Nanobody design against a Deinococcus PsbP domain protein

The site on this target, a PsbP C-terminal domain-containing protein from Deinococcus, poses a problem of mixed chemistry. Aliphatic and aromatic side chains lie among glutamines, charged groups and exposed backbone, so a binder has to cover nonpolar surface without leaving buried polar groups unpaired. The structures here are models, and every effect on binding is computed from them rather than measured.

Target sequence: MKTLHGWTVAAALTLASTALGATFTDKANGFSVTPPAGWNRGNVQGVAVIYGSPTKVDGFTPNVNVAVETLPGTISLTEYGRAGDVQFVKAIPGAKKVSSVRSTLGGYPAISQVYTGTVQGHALYFTQTFAVVGKRAYVLTGTTTPARASMLAPQMAAFVKSFRVLR

Starting nanobody: QVQLQESGGGLVQPGGSLRLSCAASGSISGFRLLGWYRQPPGKQREWVATINSWDVTDYADSVKGRFAISRDNAKNTVYLQMNDLKPEDTAVYYCNASPAGFESWGQGTQVTVSS

Numbering is sequential along each chain, not by an antibody scheme. Each step modifies the parent sequence, the best nanobody so far.

The first step changes tryptophan 54 to leucine in CDR2 and phenylalanine 102 to methionine in CDR3. Predicted affinity is much lower. In the parent, Trp54 lies against target Leu71, Pro72, Ile75, Tyr80 and Ala83, and Phe102 against target Val119. The variant cannot be placed reliably. Losing both aromatic surfaces is a plausible cause, though their shares cannot be separated.

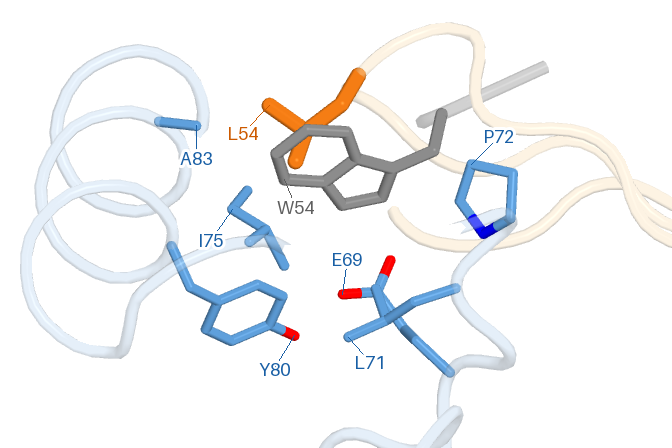
Tryptophan 54 to leucine near target Leu71, Pro72, Ile75 and Tyr80, with the old side chain gray, the new one orange and target residues blue. Dashes in these pictures mark polar contacts in a single prediction; the text counts only contacts that most of the models share.

Changing glutamate 103 to aspartate in CDR3 lowers predicted affinity. Glu103 rests against target Val44 and Gln45 and hydrogen bonds to the Gln45 backbone. Asp103, a methylene shorter, only grazes target Asn43, which suggests insufficient reach in this setting. The backbone hydrogen bond from binder Phe31 to target Gln87 also disappears.

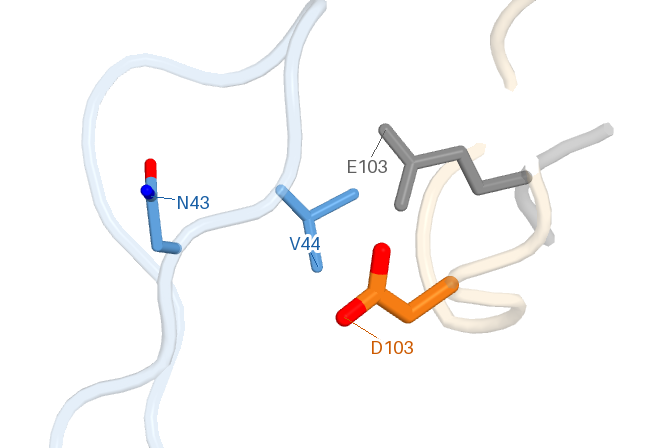
Glutamate 103 to aspartate beside target Asn43 and Val44, with the old binder superimposed on the new pose.

With tryptophan 54 to tyrosine, predicted affinity is lower. The phenol keeps most of the indole's neighbors and meets target Glu69, but it loses target Ala83 and the nanobody moves. A single ring probably fills this patch less completely.

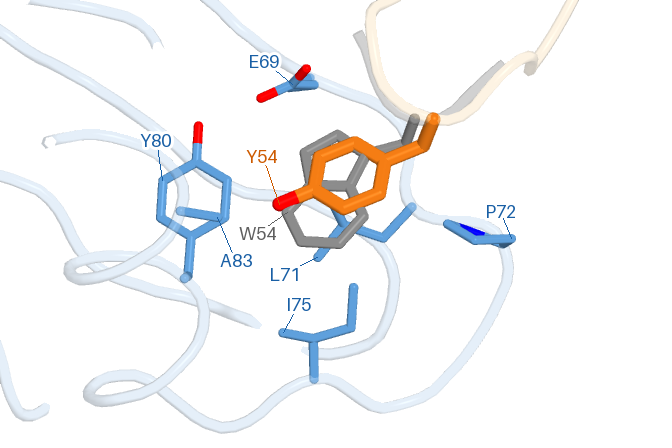
Tryptophan 54 to tyrosine among target Glu69, Leu71, Pro72, Ile75, Tyr80 and Ala83.

Next comes leucine 33 to glutamine in CDR1, and predicted affinity is higher. Leu33 sits against target Gly46, whereas Gln33 only brushes it. An amide may suit this exposed loop backbone better, but the contacts do not explain the gain. Gln33 joins the parent sequence.

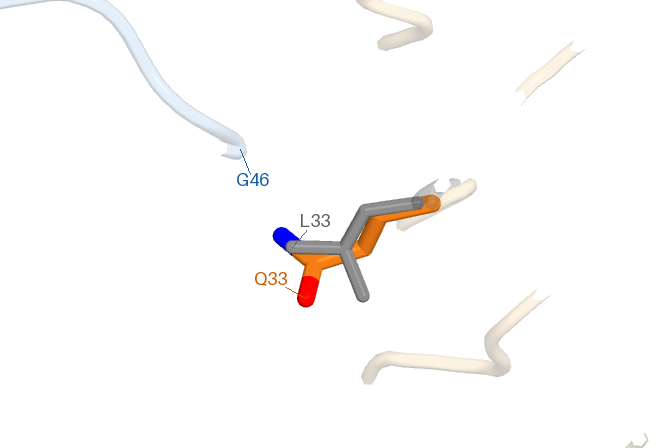
Leucine 33 to glutamine beside target Gly46.

Serine 98 to alanine and glutamate 103 to lysine, both in CDR3, give much lower predicted affinity. Both original residues hydrogen bond to the backbone of target Gln45. Ala98 has no hydroxyl and merely skims target His5 and Gly46, while Lys103 finds no stable partner. The nanobody moves, and contacts from its Phe31, Arg32 and Ser53 are lost, as though the Gln45 bonds help position the whole interface.

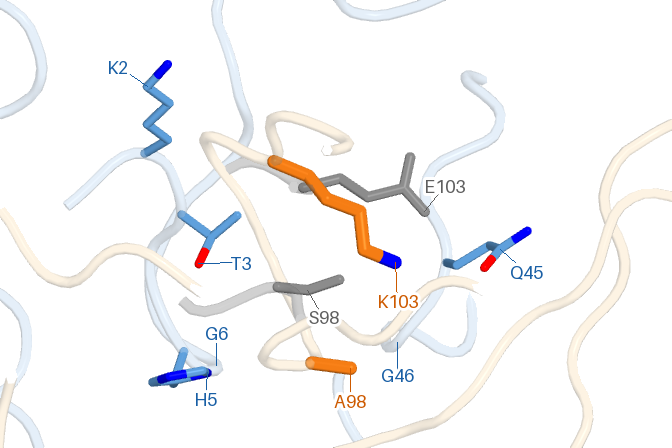
Serine 98 to alanine and glutamate 103 to lysine near target His5, Gln45 and Gly46.

Pairing serine 53 to arginine in CDR2 with glutamate 103 to lysine yields lower predicted affinity. Ser53 hydrogen bonds to target Glu69 and Gln87. Arg53 forms a salt bridge with Glu69 and leans on Gln87, and binder Trp54 gains a hydrogen bond to Glu69. However, Lys103 touches target Gln45 without bonding to its backbone, binder Phe31 loses its bond, and the binding geometry changes. The new ion pair apparently does not compensate.

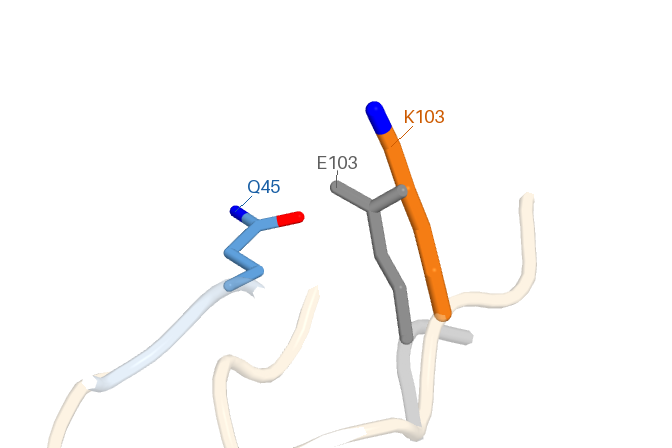
Glutamate 103 to lysine beside target Gln45, with the old binder superimposed on the new pose.

After phenylalanine 31 to lysine in CDR1, predicted affinity is far lower. The backbone hydrogen bond to target Gln87 fades to a faint contact, the nanobody is displaced, and its Ser29 loses a hydrogen bond to target Lys90. Binder Phe102 newly meets target Gln120. The ring may help shape CDR1, and a positive charge near Lys90 could also be unfavorable.

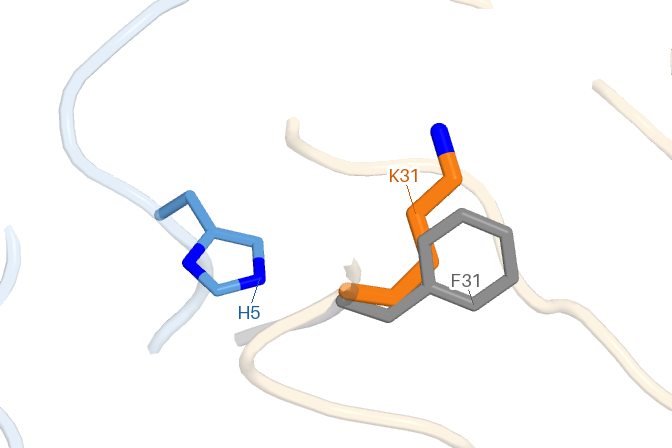
Phenylalanine 31 to lysine, drawn with target His5.

The next step combines serine 53 to arginine with glutamate 103 to proline. Predicted affinity is lower. Arg53 forms a salt bridge with target Glu69 and hydrogen bonds to target Tyr80 and Gln87. Binder Ser29 and Trp54 gain hydrogen bonds, while Phe31 loses its own. Pro103, with neither carboxylate nor backbone NH, makes no lasting contact. Both Arg53 variants give up the bond from position 103 to target Gln45, so arginine itself cannot be judged.

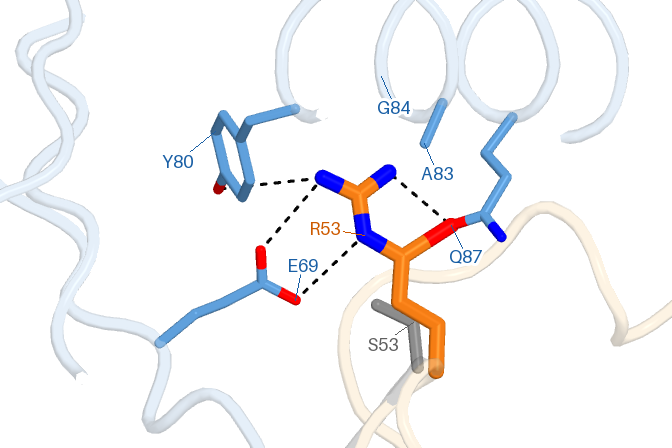
Serine 53 to arginine among target Glu69, Tyr80, Ala83 and Gln87.

Glycine 101 to arginine in CDR3 also leaves predicted affinity lower. Gly101 hardly contacts target Val44, whereas Arg101 extends across target Val119, Phe126 and Thr143. The nanobody repositions, and its Phe102 trades target Leu124 for Gln120. The arginine probably crowds its aromatic neighbor and brings charge onto a largely nonpolar surface.

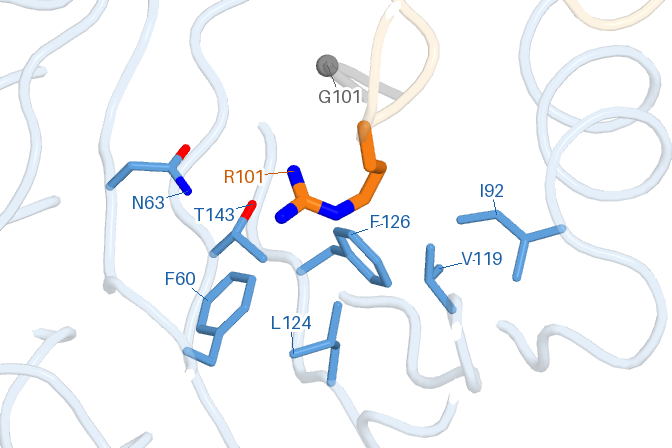
Glycine 101 to arginine near target Val119, Leu124, Phe126 and Thr143.

With serine 29 to glycine in CDR1, predicted affinity is essentially unchanged. The hydrogen bond to target Lys90 gives way to marginal contact with Lys90 and Gln87. That bond seems to be worth little, perhaps because water can replace it. The parent sequence keeps Ser29.

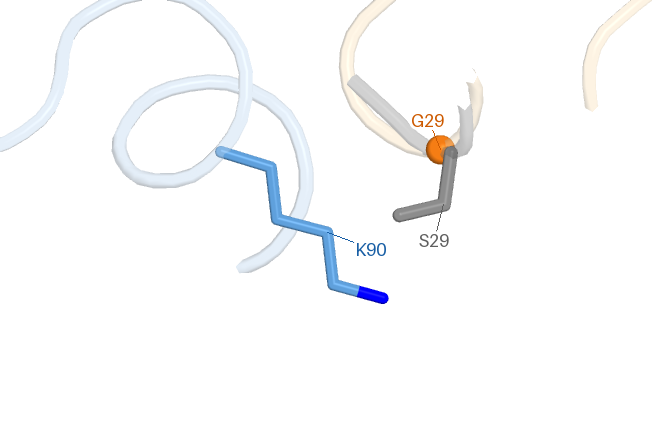
Serine 29 to glycine beside target Lys90.

Valine 56 to alanine in CDR2 makes predicted affinity much lower. Val56 covers target Thr70, Leu71 and Pro72, but Ala56 reaches only Thr70, and the nanobody settles differently. The branched side chain likely completes the nonpolar surface that binder Trp54 presents to the same loop.

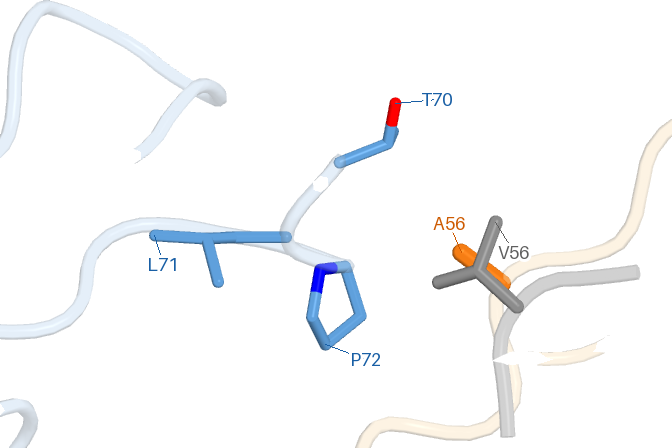
Valine 56 to alanine beside target Thr70, Leu71 and Pro72.

For phenylalanine 102 to lysine, predicted affinity is far lower. The parent's ring nestles against target Phe60, Val119 and Leu124, while the variant has no dependable binding mode. This hydrophobic cluster presumably favors a ring over a flexible chain whose charge would be costly to bury.

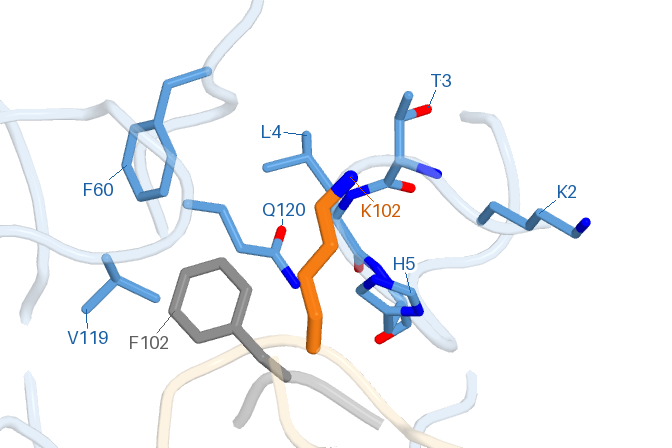
Phenylalanine 102 to lysine near target Phe60, Val119 and Gln120, with the variant superimposed on the parent's pose.

Together, tryptophan 54 to methionine and glutamate 103 to glutamine produce much lower predicted affinity. Gln103 keeps the backbone hydrogen bond to target Gln45 and also contacts Val44. Met54, like tyrosine earlier, fails to reach target Ala83. Binder Phe31 and Ser53 gain contacts, but Phe31 loses its bond, Arg32 leaves target Glu69, and Val56 leaves target Leu71. The missing indole is the likelier cause, although the lost charge may contribute.

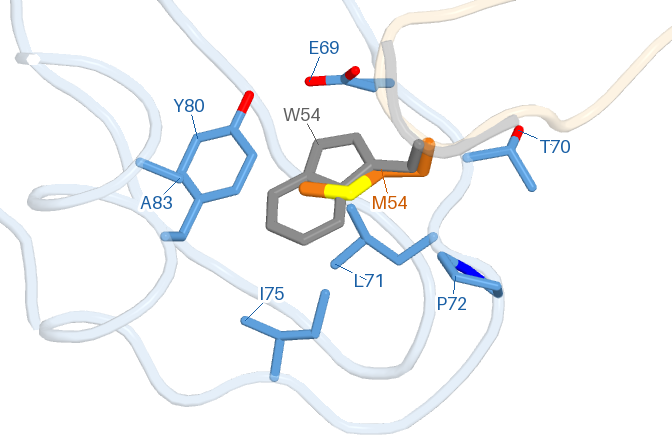
Tryptophan 54 to methionine among target Leu71, Pro72, Ile75, Tyr80 and Ala83.

Proline 99 to isoleucine and glutamate 103 to aspartate, both in CDR3, give much higher predicted affinity. Pro99 scarcely reaches target Ala91, whereas Ile99 fits against Gln87, Phe88 and Ala91 on the target helix. This time Asp103 keeps the backbone hydrogen bond to target Gln45 and lies against Val44. Binder Gln33 closes onto target Gly46, and the Phe31 bond is lost, evidently a tolerable cost. Since aspartate alone was unfavorable in an earlier parent, the new nonpolar contact probably drives the gain, but Ile99 is not tested separately. Both substitutions enter the parent sequence.

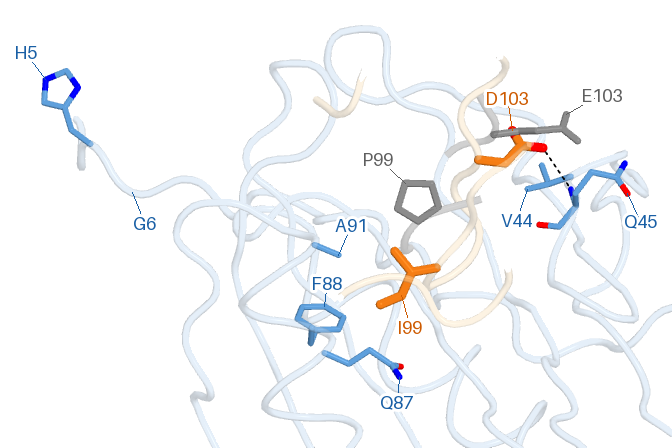
Proline 99 to isoleucine and glutamate 103 to aspartate, with target Val44, Gln45, Gln87, Phe88 and Ala91.

With asparagine 96 to tyrosine and serine 98 to lysine in CDR3, predicted affinity is much lower. Asn96 touches target Gln45 and Ser98 bonds to its backbone. Tyr96 makes no persistent contact, and Lys98 lies against target Gly46 without that bond. Binder Arg32, Gln33 and Ile99 lose contact with target Ala67, Gly46 and Phe88, respectively, while Phe102 gains target Gln120. The larger residues may not fit beside this loop.

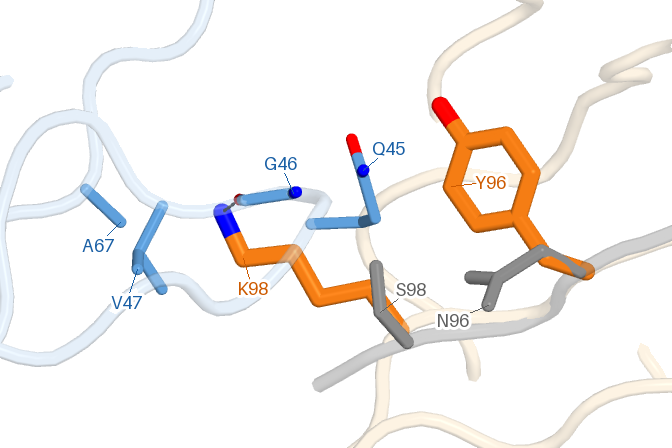
Asparagine 96 to tyrosine and serine 98 to lysine near target Gln45, Gly46, Val47 and Ala67.

The best design carries leucine 33 to glutamine, proline 99 to isoleucine and glutamate 103 to aspartate. Its interface is modelled with confidence, and its predicted affinity is much higher than that of the starting nanobody.

Final nanobody: QVQLQESGGGLVQPGGSLRLSCAASGSISGFRQLGWYRQPPGKQREWVATINSWDVTDYADSVKGRFAISRDNAKNTVYLQMNDLKPEDTAVYYCNASIAGFDSWGQGTQVTVSS

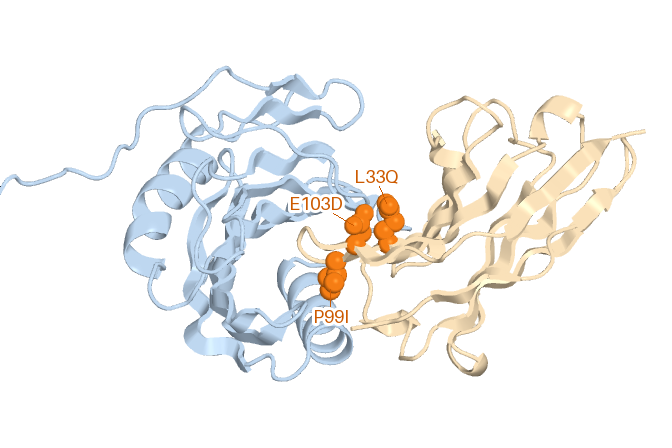
The final complex, with the target pale blue, the binder pale orange and side chains that differ from the start as orange spheres.

The predictions favor a binder that covers three nonpolar regions of this target. Binder Trp54 and Val56 supply a broad ring and a branched side chain for the patch around target Leu71 and Pro72. Phe102 supplies an aromatic ring for target Phe60, Val119, Leu124 and Phe126. Ile99, with Phe31 nearby, offers hydrophobic surface to the helix bearing target Phe88 and Ala91.

Among polar contacts, the models favor hydrogen bonds to the target Gln45 backbone from a small residue at binder position 98 and an acidic one at 103, whose best length seems to depend on its neighbors. Binder Arg32 and Ser53 pair with target Glu69, and glutamine is preferred to leucine at 33. The predictions argue against smaller side chains at 54 or 56, positive charge at 31, 101 or 102, and substitutions that buy contacts elsewhere at the expense of the Gln45 hydrogen bonds.